# Designing a nanobody against an ABM domain-containing protein

The target is an ABM domain-containing protein from Actinomycetes, or possibly one domain of it, with this sequence: MNQPAPVIVMAILLPRPGSEDRVESALLKAVEATHAQDDGCELYAAHRRIKGKPGFVVIEKWSSGALLGAHASGPAFAALTSDLVDLLVEPMEVSVLQPLPAGDEKLGQL

The starting binder is a nanobody of 122 residues: EVQLVESGGGLVQPGGSLRLSCAASGFYIIFFDMSWVRQAPGKGLEWIGRIYLDDSVKYNPSLKSLVTISRDNSKNTLYLQMNSLRAEDTATYYCARHMDDGDEPFYGIDIWGQGTTVTVSS

Modelled complex:
């Protein structure tokens, strides 16, 4: 019986000018809550964009689509969306990705 | 509050086309598999198809040539395009959210829309 395939998520957050610290704080709270509460989380990591316009990128790995769905319906994500109200120039941009493993087992996948 | 609201139903002539919309609120559709299901008057539920996280679609084989499922994640909206409509396509059409990874047509559905009625008649 095959295991469910892991799912990668990339989320891009573009804060309104002046809201960068509040968005960062909301993200770091969501990182801690997600690690503590959400089964299937194999990675949930916030990143600040170094070049270009100010912003944040969250990179995530979930053991299955069902567990990603549970997270998306859960309190950690609900708190994040609540904290982000009116703080972003546009809704969070989300990409759901399938791994394409290649080369070294560690280096070629998340 | 989690909600699905279908729209775009109505009267259409045989051979015509129609696009149904399903607007989601209270959750983001990009995180879930979604289905369209229909129910003709006096009949049971008939699964139309399921769009998966990767946007691939599995269709009911008997309907595959008539329908296309897509979504626009930026509008949080699921679509059903229907072509070459026949009288037997008269039904109430529902969208639904899946919470589980099972492959069975109705497996893991936890949220249903209100439905929108399509009538195919001259």
């Amino acid at each position: 019986m095959n295991q469910p395939a892991p799912v990668i998520v990339m989320a891009i957050l573009l804060p309104r000018p002046g809201s960068e610290d509040r968005v960062e704080s909301a993200l770091l709270k969501a990182v801690e809550a997600t690690h503590a509460q959400d089964d299937g989380c194999e990675l949930y990591a916030a990143h600040r964009r170094i070049k270009g316009k100010p912003g944040f990128v969250v990179i995530e790995k979930w053991s299955s689509g069902a567990l990603l769905g549970a997270h998306a319906s859960g309190p950690a994500f609900a708190a994040l969306t609540s904290d982000l109200v009116d703080l972003l120039v546009e809704p969070m941009e989300v990409s759901v990705l399938q791994p394409l493993p290649a080369g070294d087992e560690k280096l070629g996948q998340l | 509050e989690v909600q699905l609201v279908e729209s775009g139903g109505g009267l259409v002539q045989p051979g015509g086309s129609l696009r149904l919309s399903c607007a989601a609120s209270g959750f983001y559709i990009i995180f879930f598999d979604m289905s369209w299901v229909r129910q003709a008057p006096g009949k049971g539920l008939e699964w139309i198809g399921r769009i998966y996280l990767d946007d691939s679609v599995k269709y009911n084989p008997s309907l595959k040539s008539l329908v296309t499922i897509s979504r626009d994640n930026s509008k949080n909206t699921l679509y059903l395009q229907m072509n070459s409509l026949r009288a037997e396509d008269t039904a109430t059409y529902y969208c639904a959210r899946h919470m589980d990874d099972g492959d069975e047509p109705f497996y893991g559905i936890d949220i249903w829309g209100q439905g929108t009625t399509v009538t195919v008649s001259s």

The site on the target combines helical residues between Gly65 and Thr81, the strand residues Val7, Val94 and Val96, and the loop residues Pro4, Ser64 and Met92. Numbering runs sequentially along each chain and follows no antibody scheme. Every structure and outcome here is computed, and none has been confirmed by experiment. Each step makes one replacement in the best binder so far, called the reference.

1. The binder's Phe32, in CDR1, rests against the target's Gly69 and Ala72. What does Phe32→Lys do to affinity? Predicted affinity falls sharply. The variant cannot be placed reliably, but a flexible, charged chain is probably a poor substitute for a flat ring lying over small helical residues.

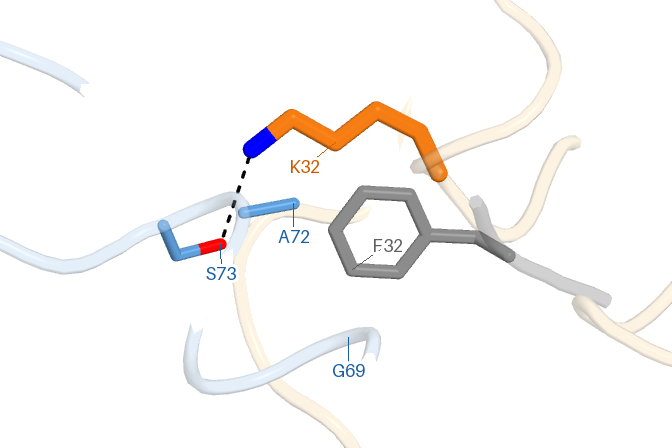
Phe32→Lys is shown near target Gly69, Ala72 and Ser73, with the old side chain gray, the new one orange and target residues blue. Only one of the repeated predictions is pictured each time, with dashes for its possible hydrogen bonds; only those that persist from model to model count as bonds in the text.

2. Is it true that Phe32→Asn, which offers the same Gly69 and Ala72 a neutral amide, favors binding? No, it is predicted to disfavor binding strongly. No dependable pose emerges. Since asparagine is uncharged, losing the broad nonpolar ring may matter more than gaining a charge.

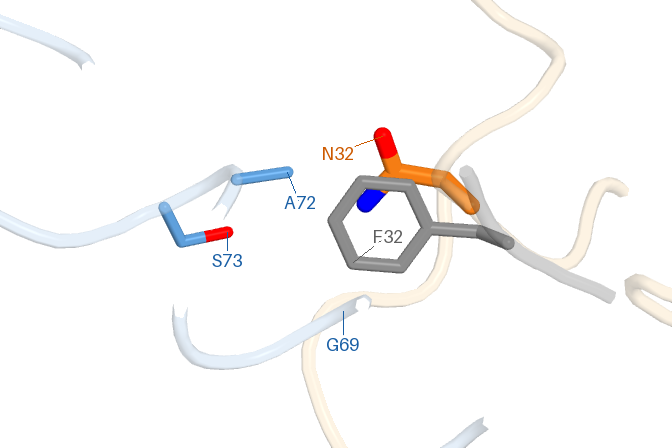
Phe32→Asn is shown near target Gly69, Ala72 and Ser73.

3. The binder's Ile30, also in CDR1, meets the target's strand at Val94 and Val96. Would Ile30→Leu impair recognition? Yes, modelled recognition suffers, and the binding arrangement becomes uncertain. The two side chains match in size but branch at different carbons, which suggests that shape counts here.

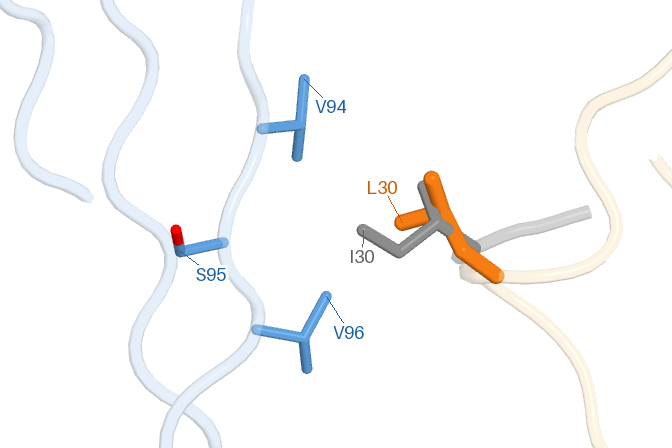
Ile30→Leu is shown beside target Val94, Ser95 and Val96.

4. In CDR3, Asp101 touches the target's Ala66 and hydrogen-bonds to its backbone. Is the Asp101→Gly variant a tighter or a looser binder? Looser, by prediction. Its contacts are unresolved, but glycine has no side chain to make that bond and may also slacken the loop.

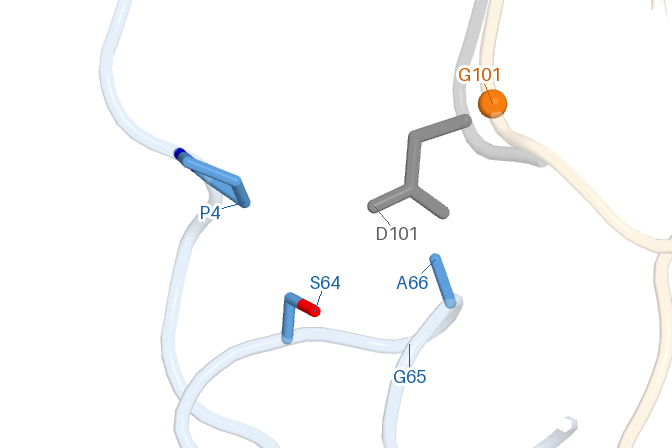
Asp101→Gly is shown with target Pro4, Ser64, Gly65 and Ala66.

5. Met99, in CDR3, only grazes the target's Ala66, Gly69, Ala70 and Ser73. Does Met99→Tyr disrupt association? Yes, computed association weakens. With no trustworthy pose, we can only suppose that a rigid ring fits less easily beside the helix than pliable methionine does.

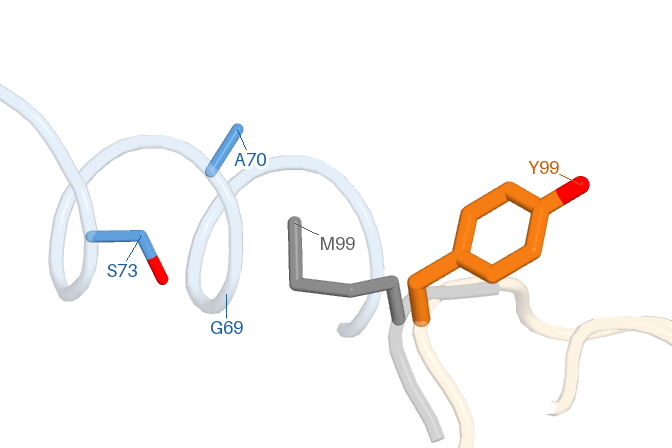
Met99→Tyr is shown near target Gly69, Ala70 and Ser73.

6. Tyr28, in CDR1, lies against the target's Phe77. How does Tyr28→Val affect affinity? Expected affinity drops steeply, and the binder has no convincing placement. Short, branched valine may be unable to reach the target from this position.

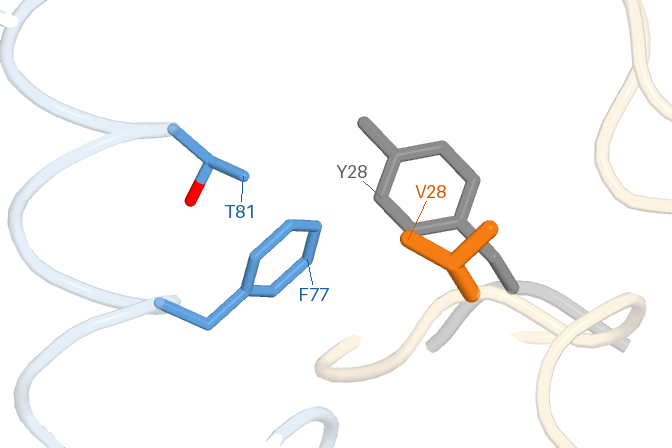
Tyr28→Val is shown with target Phe77 and Thr81.

7. Back at the binder's Phe32, the ring covers target Gly69 and Ala72. Would Phe32→Ser favor binding? No, predicted binding is much weaker. The geometry is uncertain, but a small polar side chain presumably leaves that helix face uncovered.

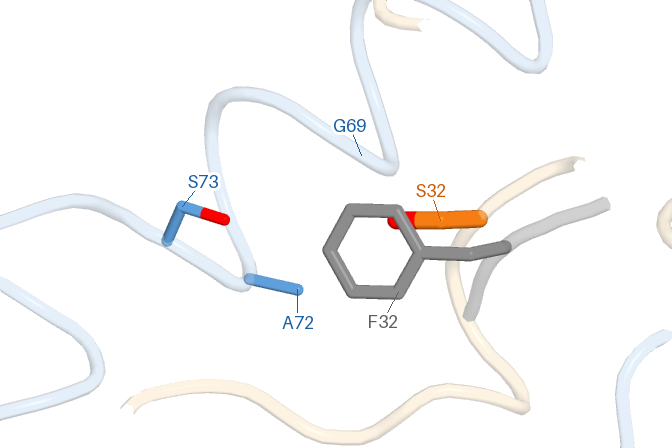
Phe32→Ser is shown near target Gly69, Ala72 and Ser73.

8. Phe31, in CDR1, sits among the target's Leu68, Ala72, Phe77 and Val94. Is it true that Phe31→Tyr impairs recognition? No, predicted recognition improves, and this variant becomes the reference. Tyrosine keeps the same nonpolar partners where helix meets strand. Its hydroxyl shows no hydrogen bond to the target, so the contacts leave the gain unexplained.

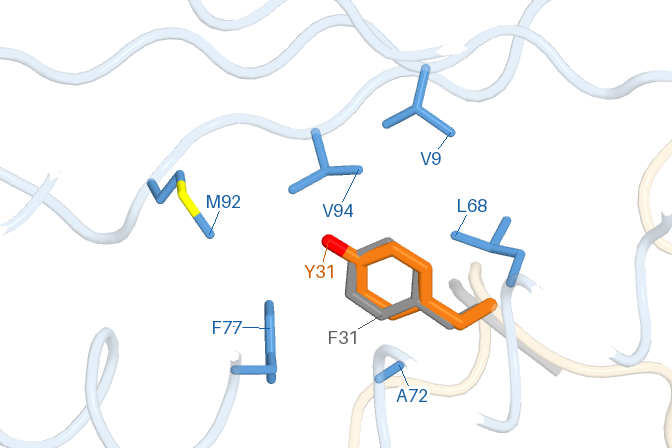
Phe31→Tyr is shown among target Val9, Leu68, Ala72, Phe77, Met92 and Val94.

9. Consider again the binder's Tyr28, against target Phe77. Does Tyr28→Arg make a tighter or a looser binder? Neither; computed affinity roughly matches the reference, which keeps its tyrosine. Arginine gives up the Phe77 contact and hydrogen-bonds to the backbone of target Met92, so one interaction plausibly compensates for the other.

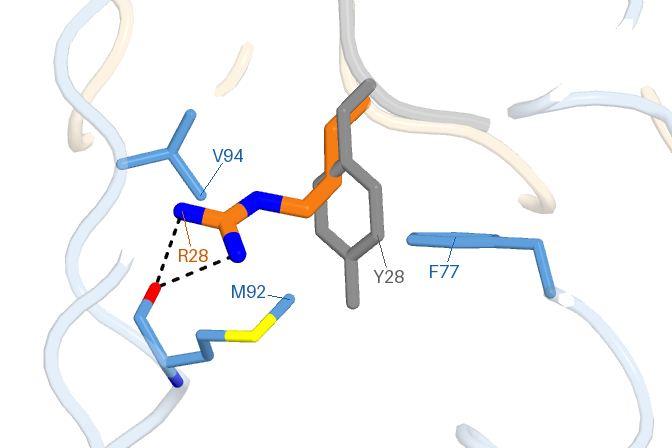
Tyr28→Arg is shown with target Phe77, Met92 and Val94.

10. The binder's Ile30 still leans on target Val94 and Val96. Does Ile30→Met disrupt association? Yes, the predicted disruption is severe, and no reliable complex appears. Like leucine, methionine is nonpolar but lacks the branch near the backbone that may fit isoleucine to these valines.

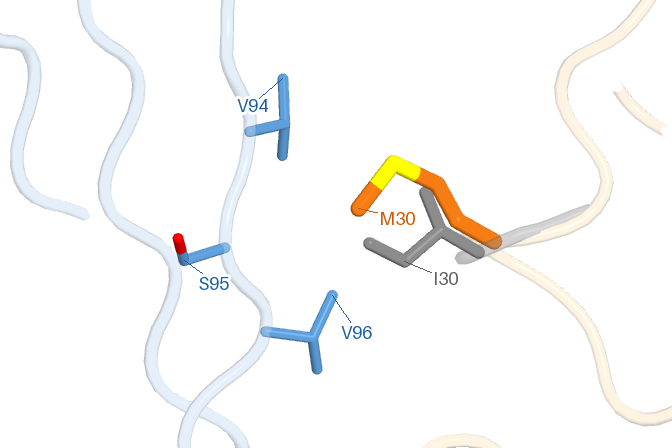
Ile30→Met is shown beside target Val94, Ser95 and Val96.

11. The binder's Tyr31 nestles among target Leu68, Ala72, Phe77 and Val94. What happens to affinity with Tyr31→Trp? Modelled affinity decreases greatly. The new contacts cannot be assigned, but a space that accepts phenylalanine and tyrosine may be too tight for a double ring.

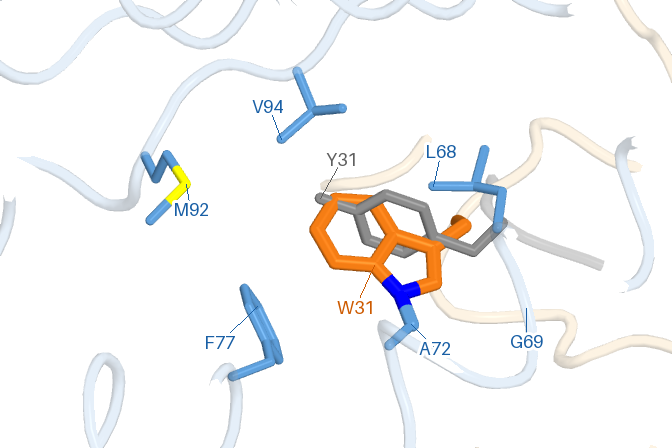
Tyr31→Trp is shown among target Leu68, Gly69, Ala72, Phe77, Met92 and Val94.

12. Tyr52, in CDR2, has no consistent contact with the target. Is it true that Tyr52→Asn favors binding? No, it is predicted to weaken binding. Asparagine makes no lasting contact either, so the interface offers no direct explanation. Perhaps the ring supports the binder's own loops.

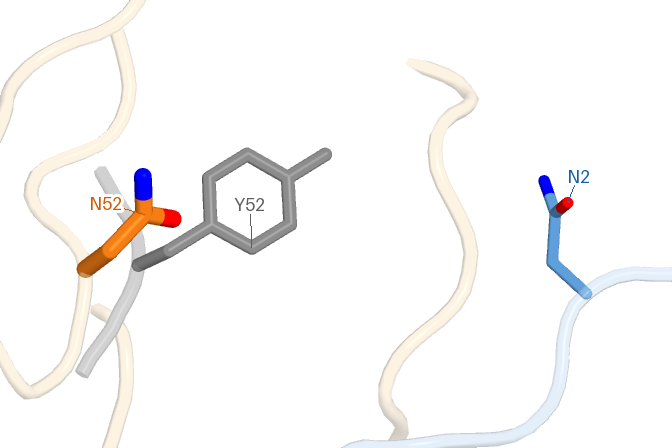
Tyr52→Asn is shown with target Asn2.

13. In the present reference, the binder's Met99 rests on target Gly69. Would Met99→Arg impair recognition? Yes, expected recognition declines. Arginine merely brushes target Ala66. Like tyrosine, it may suit this spot less well than a slim, nonpolar chain.

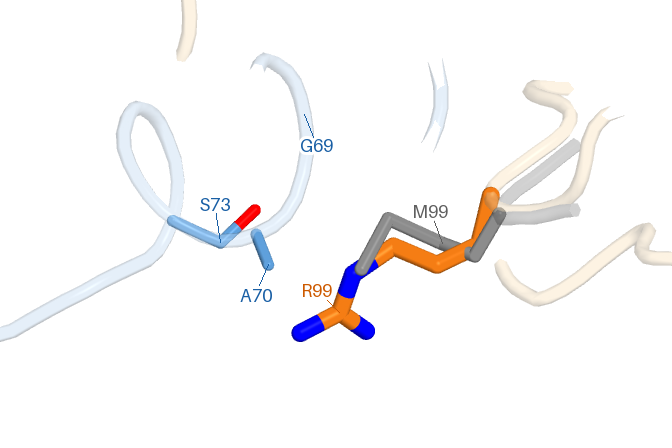
Met99→Arg is shown near target Gly69, Ala70 and Ser73.

14. The binder's Phe32 continues to cover target Gly69 and Ala72. Is the Phe32→Leu variant, which stays nonpolar there, tighter or looser? It is predicted to be far looser, with no settled pose. Hydrophobicity alone seems insufficient, which points to the flat aromatic face as the useful feature.

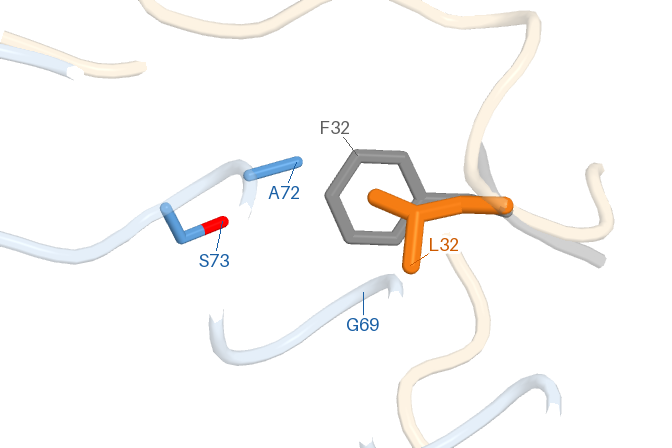
Phe32→Leu is shown near target Gly69, Ala72 and Ser73.

15. Tyr107, in CDR3, makes no persistent contact with the target. Does Tyr107→Gly disrupt association? No, computed association is promoted, and the replacement joins Tyr31 in the reference. Glycine has no regular target partner either, so direct contacts do not explain the result. Removing the ring may let CDR3 settle more favorably.

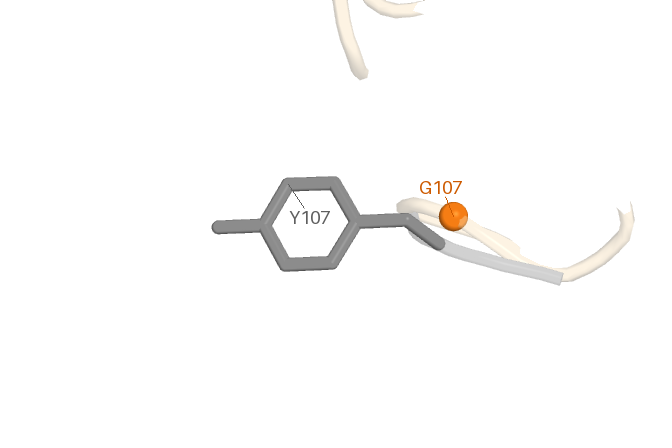
Tyr107→Gly is shown with no target residue near enough to draw.

16. The binder's Asp101 now touches target Pro4 and Ala66, and hydrogen-bonds to Ser64 and to the backbone of Gly65 and Ala66. What is the effect of Asp101→Tyr on affinity? Predicted affinity falls a long way, and the variant's placement is doubtful. A compact carboxylate suits the exposed backbone NH groups at the start of a helix, a role that probably neither tyrosine nor glycine can fill.

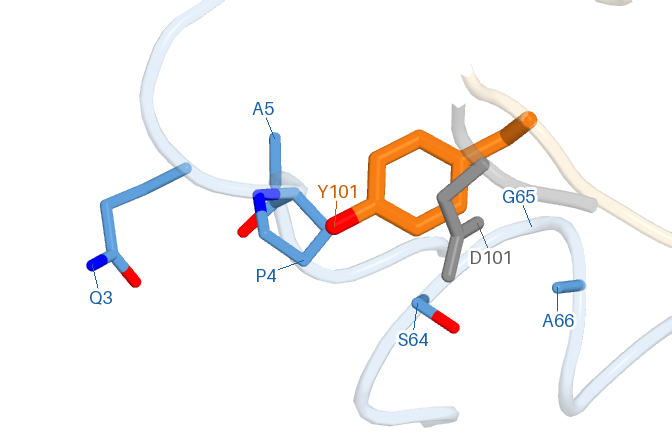
Asp101→Tyr is laid onto the reference's pose, beside target Gln3, Pro4, Ala5, Ser64, Gly65 and Ala66.

17. With the binder's Phe32 still against target Gly69 and Ala72, would Phe32→Arg favor binding? No, modelled binding weakens. Arginine lies on Gly69 and hydrogen-bonds to its backbone and to target Ser73, but loses Ala72. Those bonds may partly offset the missing ring, although the larger losses at this position come from comparisons with earlier references.

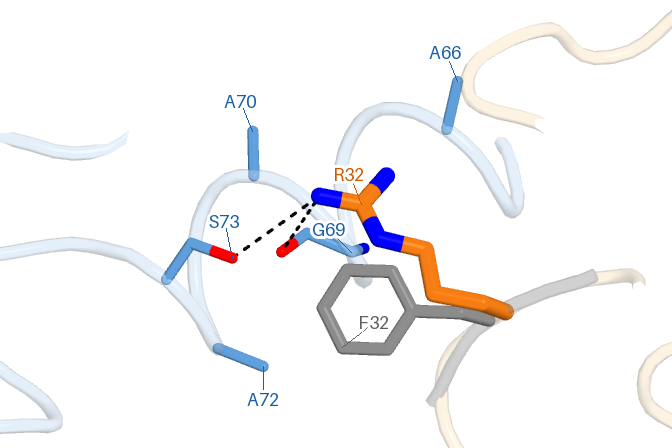
Phe32→Arg is shown near target Ala66, Gly69, Ala70, Ala72 and Ser73.

The best design overall carries Phe31→Tyr and Tyr107→Gly. It is predicted to bind far better than the start, with moderate confidence in the modelled interface. Its sequence is: EVQLVESGGGLVQPGGSLRLSCAASGFYIIYFDMSWVRQAPGKGLEWIGRIYLDDSVKYNPSLKSLVTISRDNSKNTLYLQMNSLRAEDTATYYCARHMDDGDEPFGGIDIWGQGTTVTVSS

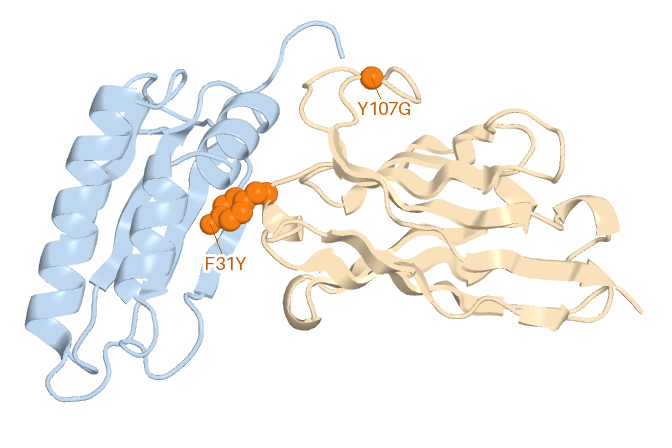
The whole final complex shows the target in pale blue and the binder in pale orange, with orange spheres marking Phe31→Tyr and Tyr107→Gly.

So what does this target want from a binder? The predictions favor a closely fitted, largely nonpolar CDR1: isoleucine at 30 against the strand valines, tyrosine at 31 between helix and strand, and phenylalanine at 32 over target Gly69 and Ala72. Binder position 28 appears to need reach, with tyrosine and arginine serving about equally. In CDR3, the predictions favor methionine at 99, aspartate at 101 to hydrogen-bond at the start of the helix, and glycine over tyrosine at 107. In CDR2, they prefer tyrosine to asparagine at 52, while Leu53, which ends up against target Val7, remains untested.

The predictions disfavor giving up the ring at 32, reshaping the side chain at 30, enlarging 31 to tryptophan, shortening 28 to valine, putting tyrosine or arginine at 99, and removing the carboxylate at 101.